Interviewer: The target is a zinc-ribbon 15 domain-containing protein: MIFIGSIAQGQKDLGFIQTLICKKCGRYSSVSVFMVYTYFSFFFIPLFKWGKKYYAVSNCCQTTFSIPDEIGKAIARGEAVTLREDDLEIVGTSVSYAHCPDCGFLLSSEYTYCPKCGRKL

The starting binder is a nanobody: EVQLVESGGGVVQPGGSLRLSCAASGFLFILYMMSWVRQAPGKGPEWVSAINGIGGTTYYADSVKGRFTISRDNSKNTLYLQMNSLRPEDTALYYCAKDTGDEDQGGLDISSQGTLVTVSS

In silico complex, binder last:
Amino acid sequence: MIFIGSIAQGQKDLGFIQTLICKKCGRYSSVSVFMVYTYFSFFFIPLFKWGKKYYAVSNCCQTTFSIPDEIGKAIARGEAVTLREDDLEIVGTSVSYAHCPDCGFLLSSEYTYCPKCGRKL
Amino acid sequence: EVQLVESGGGVVQPGGSLRLSCAASGFLFILYMMSWVRQAPGKGPEWVSAINGIGGTTYYADSVKGRFTISRDNSKNTLYLQMNSLRPEDTALYYCAKDTGDEDQGGLDISSQGTLVTVSS
């Protein structure tokens, strides 16, 4: 759809991947770091951007972590950075499903487990 | 697969209220800005409101500011729009939309049929 003015979001993969033990699930895995920002659009032209924040998403459980702005900026500049457990704060942990990914059973948003196969959602 | 399912539309008198809901699935909800867009009969689409995932910062078009409240429940992957002091000019098909996260692709990712709001005496 085409709008005269709108507020929108940009996400940029910073190309940073690091193996670590996932703080949420305890498995040896990796995280990928990306930047999120807000922009104003006028006739589909981004005029200005603000609110840059930096996040990591784990490969093992799709947990989203926030990271400190100073560390995120350093990663964005291509500096050598090692993320530590104390740098990662959990802000989100799951993807919602309309159907169970294991058995295909139709889910309600209120389910914590699939009622057919018992998978934790 | 991304799915967005709206509900809560209906017929209401001027000055009335409605609450729209949007159930989201198939993506990391908390990472994406979510928006409400409306389209009145015979008119172009209008961006109404947006809310960031993390932090929950809200934005409104001038035409609804002070009357509409956008909110989200990240634990339930649900987006809401509380519409108060409704006017006949608010009559439209309302869509919830996931931001693409990519300013180069532009626009909002609308994959739903919307919910109709009719304000009529």

Where do they meet?

Designer: The nanobody covers the target's N-terminal residues, Met1 to Gln11, neighbouring strands bearing Tyr37, Trp50 and Tyr55, and a loop around Ser96. Numbering is sequential along each chain. Every structure and outcome here is computed, not measured.

Interviewer: Taking the starting design as parent, can I order p.Leu31Met + p.Asp102Ser + p.Glu103Ser without losing binding?

Designer: No, binding likely drops, and no reliable pose emerges. In the parent, Leu31 hydrogen-bonds through its backbone to target Gln9 and Gln11, Asp102 grazes that Gln9, and Glu103 pairs with target Lys49. Losing that salt bridge may matter, but the changes can't be separated.

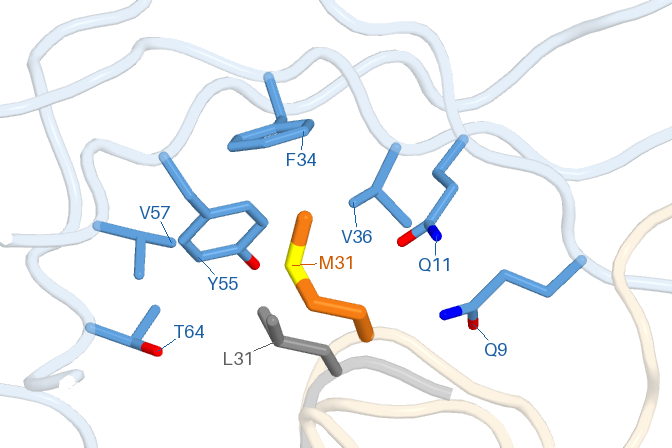
Binder p.Leu31Met is shown near target Gln9, Gln11 and Thr64, with the old side chain gray, the new orange and target residues blue. Dashes in these pictures mark polar contacts in a single prediction; the text counts only contacts that most of the models share.

Interviewer: How would p.Ile54Val + p.Gly55Glu + p.Gln105Gly change the interaction?

Designer: It is predicted to weaken, leaving the binder's placement uncertain. The parent's Ile54 rests against target Tyr55 and Val91, while its Gly55 and Gln105 make no consistent contact. The contacts don't identify a culprit.

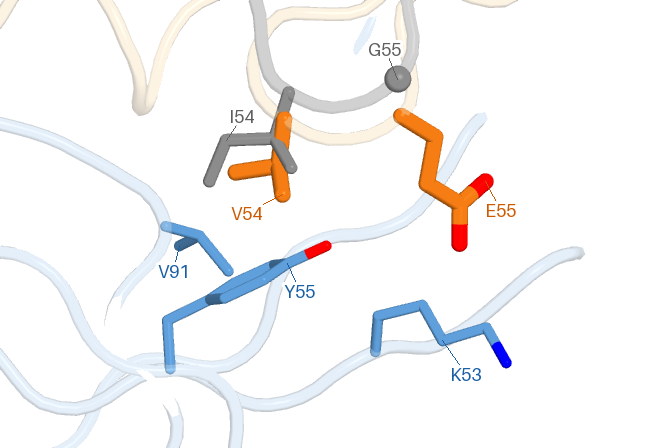
Binder p.Ile54Val + p.Gly55Glu appears beside target Lys53, Tyr55 and Val91.

Interviewer: Does p.Glu103Asp make the association less stable?

Designer: Yes, far less stable in the prediction, with no trustworthy pose. Besides pairing with target Lys49, binder Glu103 hydrogen-bonds to target Tyr37 and lies against Tyr39 and Pro46. Aspartate keeps the charge but is one carbon shorter, so reach probably matters.

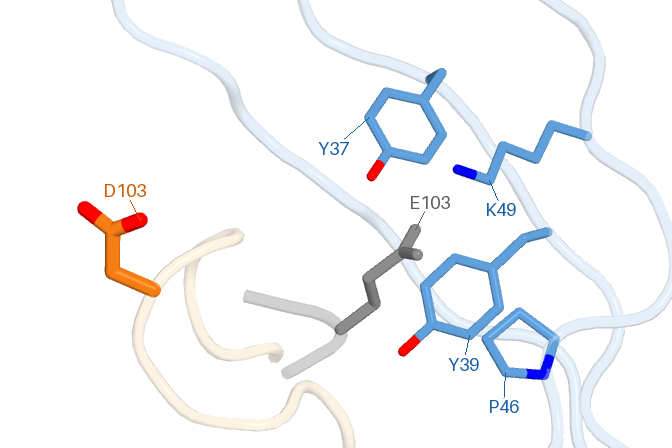
Binder p.Glu103Asp is overlaid on the parent's pose near target Tyr37, Tyr39, Pro46 and Lys49.

Interviewer: What is the expected affinity change for p.Ile54Val?

Designer: A predicted increase, making this the parent. Valine still touches target Tyr55 and Val91, but the pose shifts: binder Leu28 gains target Val57, and binder Ile30 gains target Val91. The smaller side chain may let the neighbouring loop settle in.

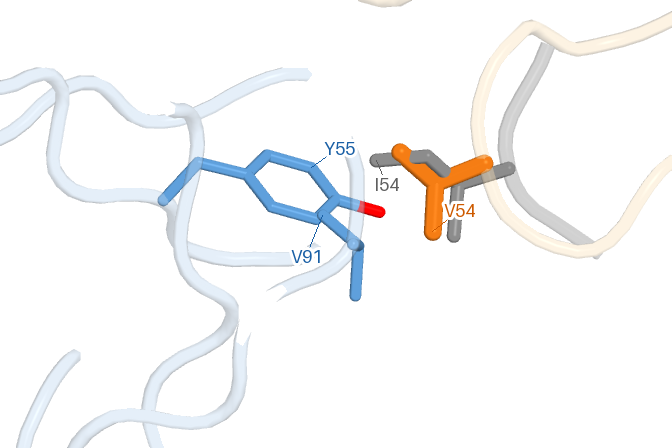
Binder p.Ile54Val appears with target Tyr55 and Val91.

Interviewer: Predict the consequence of p.Tyr59Ile for target engagement.

Designer: Probably far weaker engagement, with no dependable pose. Binder Tyr59 lies against target Ile7, Thr38 and Trp50, and hydrogen-bonds to that tryptophan. Isoleucine can't make the bond and presumably can't replace the broad ring.

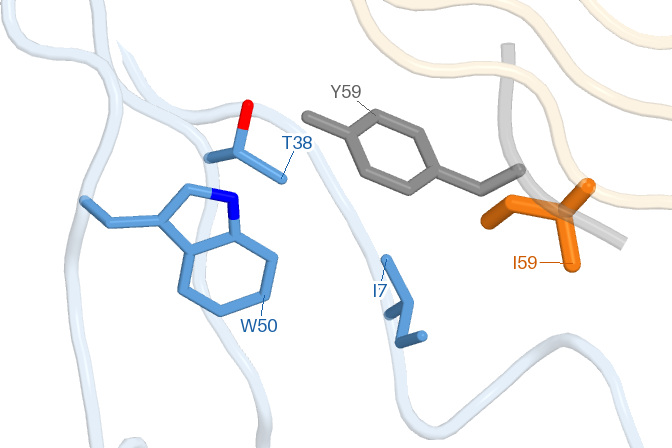
Binder p.Tyr59Ile appears among target Ile7, Thr38 and Trp50.

Interviewer: Can I order p.Asp99Gly and keep binding?

Designer: No, binding likely drops sharply, and the pose is unresolved. Binder Asp99 touches target Ala8 and hydrogen-bonds to the backbone of target Gln9. Removing its side chain probably releases an anchor on that strand.

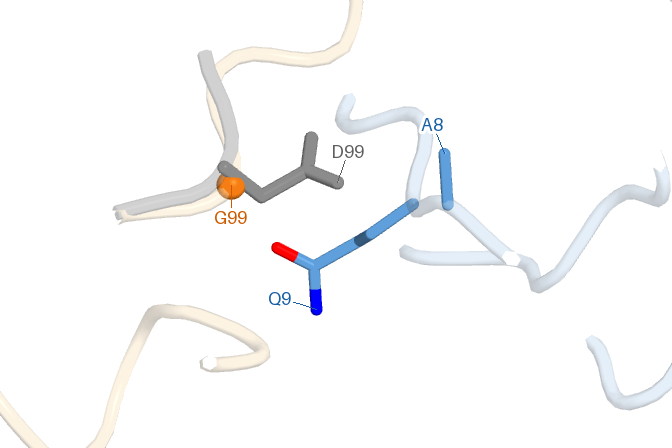
Binder p.Asp99Gly is overlaid on the parent's pose beside target Ala8 and Gln9.

Interviewer: How would p.Leu31Asn + p.Ser35Glu + p.Asn52Tyr affect the interaction?

Designer: It is predicted to weaken greatly, with no convincing pose. The parent's Leu31 leans on target Tyr55, while its Ser35 and Asn52 skim target Ile7 and Thr38, respectively. Lost hydrophobic contact, a buried charge or crowding could each contribute.

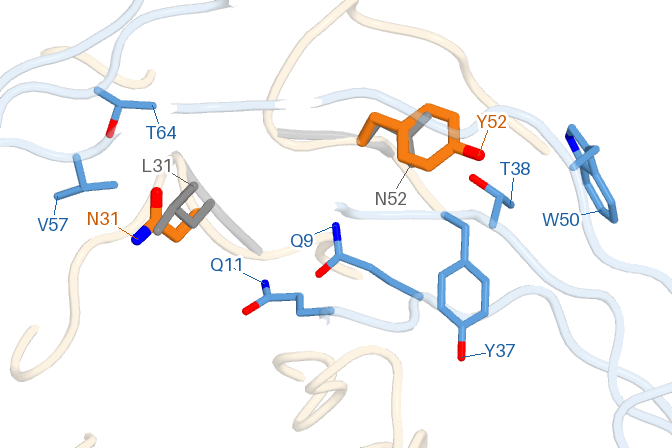
Binder p.Leu31Asn + p.Asn52Tyr is overlaid on the parent's pose near target Gln9, Gln11, Thr38 and Trp50.

Interviewer: Does p.Gly55Glu make the association less stable?

Designer: No, the modelled association becomes more stable, and this becomes the parent. The glutamate forms a salt bridge with target Lys53, which probably explains the gain. The earlier variant with binder Val54 and Glu55 differs only by p.Gln105Gly, implicating that change, though contacts don't explain why.

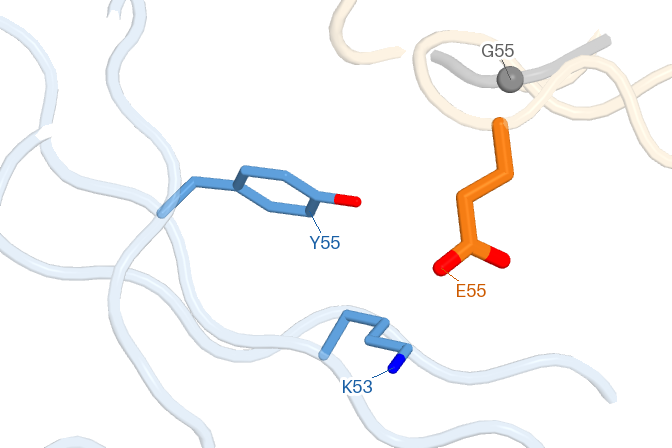
Binder p.Gly55Glu appears beside target Lys53 and Tyr55.

Interviewer: What affinity change is expected for p.Tyr59Asn?

Designer: A large predicted decrease, without a reliable pose. Asparagine can hydrogen-bond but is probably too small to span target Ile7, Thr38 and Trp50. With isoleucine also faring badly, the aromatic ring looks important.

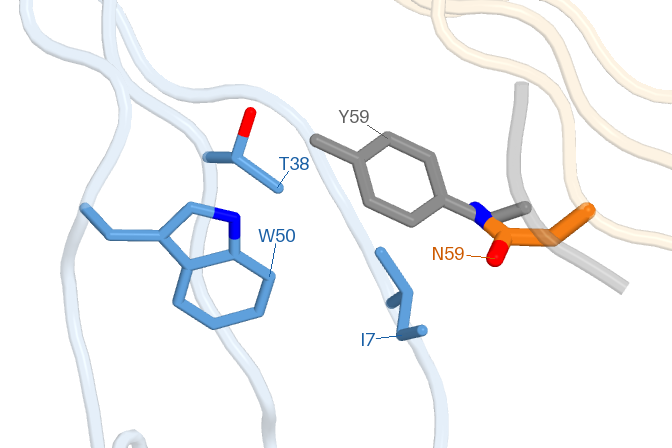
Binder p.Tyr59Asn appears among target Ile7, Thr38 and Trp50.

Interviewer: Predict what p.Phe27Leu + p.Asp102Asn + p.Leu108Phe does to engagement.

Designer: Probably stronger engagement, and all three enter the parent. Binder Phe108 keeps leucine's contact with target Phe3 and adds Ser6 and Ala8, while binder positions 27 and 102 remain peripheral. The ring is a plausible cause, but isn't isolated. Elsewhere, binder Asp99 gains hydrogen bonds to target Gln9 and Gln11, while binder Met33 loses its backbone bond to that Gln9.

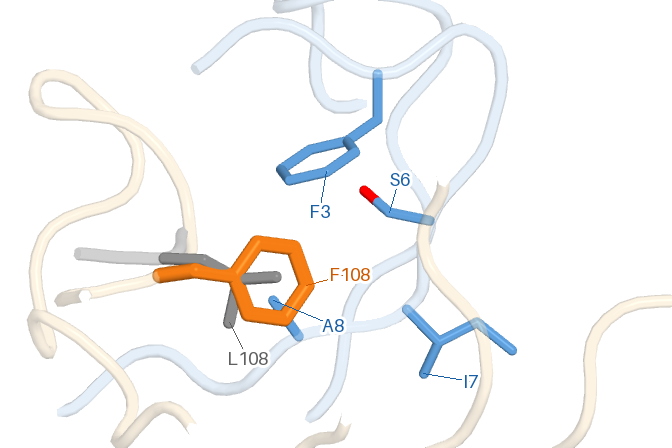
Binder p.Leu108Phe appears with target Phe3, Ser6, Ile7 and Ala8.

Interviewer: Can I order p.Leu28Ser without losing binding?

Designer: No, binding likely falls steeply. Binder Leu28 nestles against target Val57 and Val95, whereas serine only brushes target Gln62, Thr64, Ser94 and Val95. A small polar group probably leaves the hydrophobic patch uncovered.

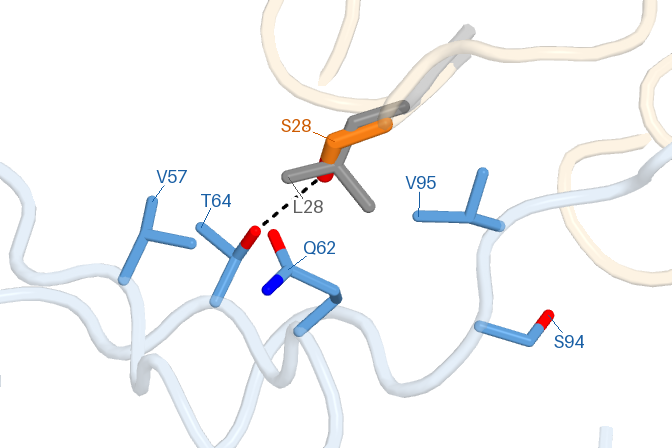
Binder p.Leu28Ser appears near target Val57, Gln62, Thr64 and Val95.

Interviewer: How would p.Asn52Asp + p.Val54Ile + p.Gly101Leu change the interaction?

Designer: It is predicted to weaken. Binder Asp52 gains a hydrogen bond to target Gln9, and binder Leu101 adds packing against target Gln9 and Gln11. However, binder Gly26 loses its backbone bond to target Ser96, and the contacts that arrived with binder Val54 disappear. Restoring isoleucine may undo that shift, though the other changes could contribute.

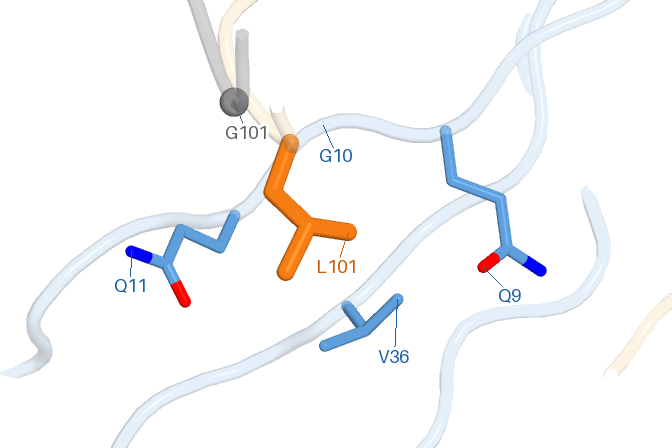
Binder p.Gly101Leu appears near target Gln9, Gly10, Gln11 and Val36.

Interviewer: Does p.Tyr32Phe make the association less stable?

Designer: Yes, it is computed to be less stable. Without its hydroxyl, the ring sits more fully against target Gln11, but binder Asp99 trades its hydrogen bonds with target Gln9 and Gln11 for one to the Gln9 backbone. That polar network may be worth more than the added packing.

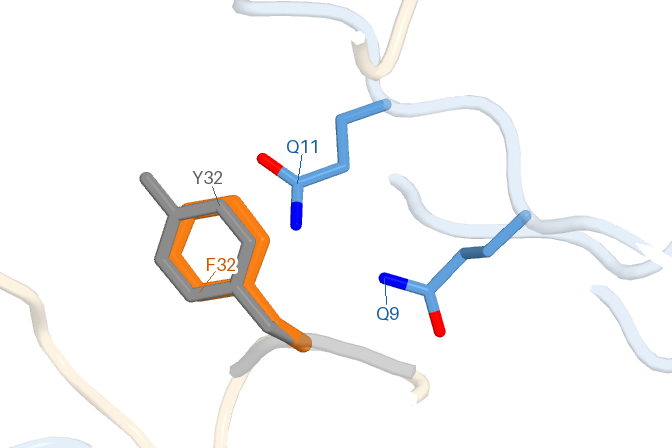
Binder p.Tyr32Phe appears beside target Gln9 and Gln11.

Interviewer: What is the expected affinity change for p.Leu27Val + p.Met33His + p.Asp99Tyr?

Designer: A large predicted decrease, with no settled pose. Binder Leu27 is peripheral, but Met33 covers target Ala8 and Gln9, and binder Asp99 bonds to target Gln9 and Gln11. Two new rings may disrupt that fit, though no single change can be blamed.

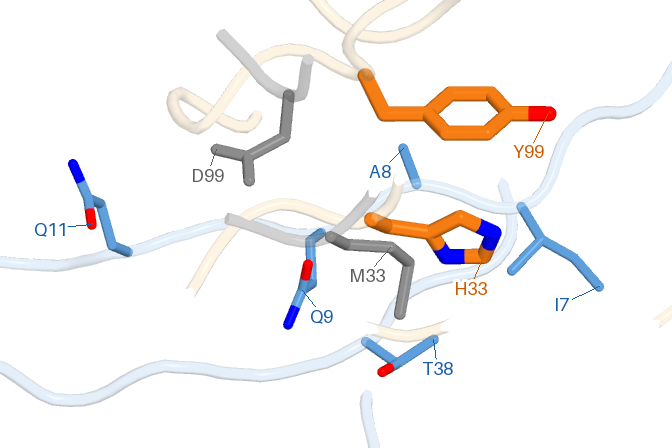
Binder p.Met33His + p.Asp99Tyr appears near target Ile7, Ala8, Gln9 and Gln11.

Interviewer: Predict the consequence of p.Met33Asp for engagement.

Designer: Probably far weaker engagement, and the binder can't be placed reliably. Methionine's flexible, nonpolar chain lies over target Ala8 and Gln9. Aspartate likely loses that packing and puts a negative charge near binder Asp99.

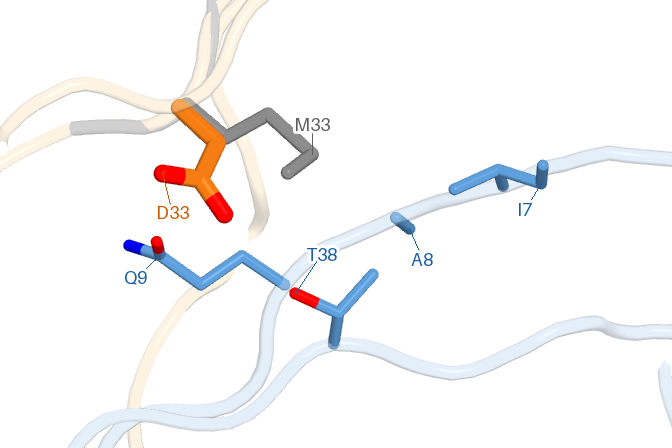
Binder p.Met33Asp is overlaid on the parent's pose near target Ile7, Ala8, Gln9 and Thr38.

Interviewer: Can I order p.Glu55Val and keep binding?

Designer: No, binding likely drops greatly, with no credible pose. Valine can't form the salt bridge to target Lys53. Since glycine held a pose without that bridge, valine's branched shape may also suit this loop poorly.

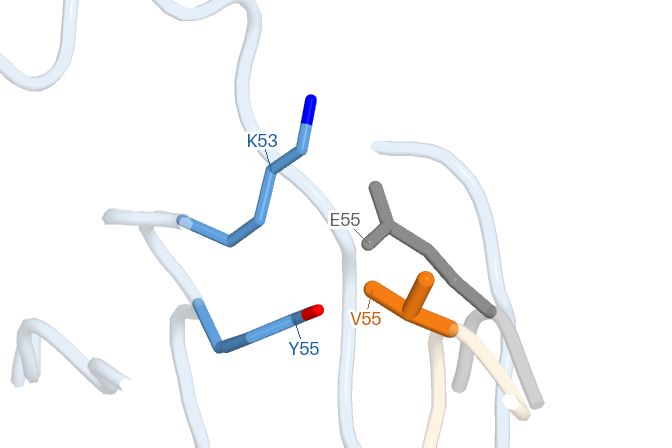
Binder p.Glu55Val appears beside target Lys53 and Tyr55.

Interviewer: Which variant ranks best overall?

Designer: The one carrying p.Phe27Leu + p.Ile54Val + p.Gly55Glu + p.Asp102Asn + p.Leu108Phe. It ranks far above the start, with a confidently predicted interface: EVQLVESGGGVVQPGGSLRLSCAASGLLFILYMMSWVRQAPGKGPEWVSAINGVEGTTYYADSVKGRFTISRDNSKNTLYLQMNSLRPEDTALYYCAKDTGNEDQGGFDISSQGTLVTVSS

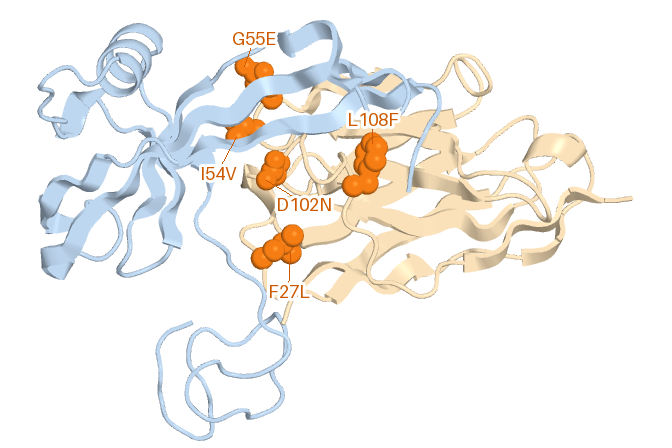
The final complex shows the target in pale blue and the binder in pale orange, with side chains that differ from the start as orange spheres.

Interviewer: What does this target want from a binder?

Designer: Along the target's N-terminal stretch, the predictions favor nonpolar packing from binder Met33, Trp47 and probably Phe108, an aromatic Tyr59, and hydrogen bonds from Asp99, with Tyr32 keeping its hydroxyl. They favor binder Leu28 and a compact Val54 against the hydrophobic patches, and glutamates at binder positions 55 and 103 to reach target Lys53 and Lys49. In the binder, they disfavor shortening 28, 99 or 103, removing the ring at 59, and placing aspartate at 33 or valine at 55.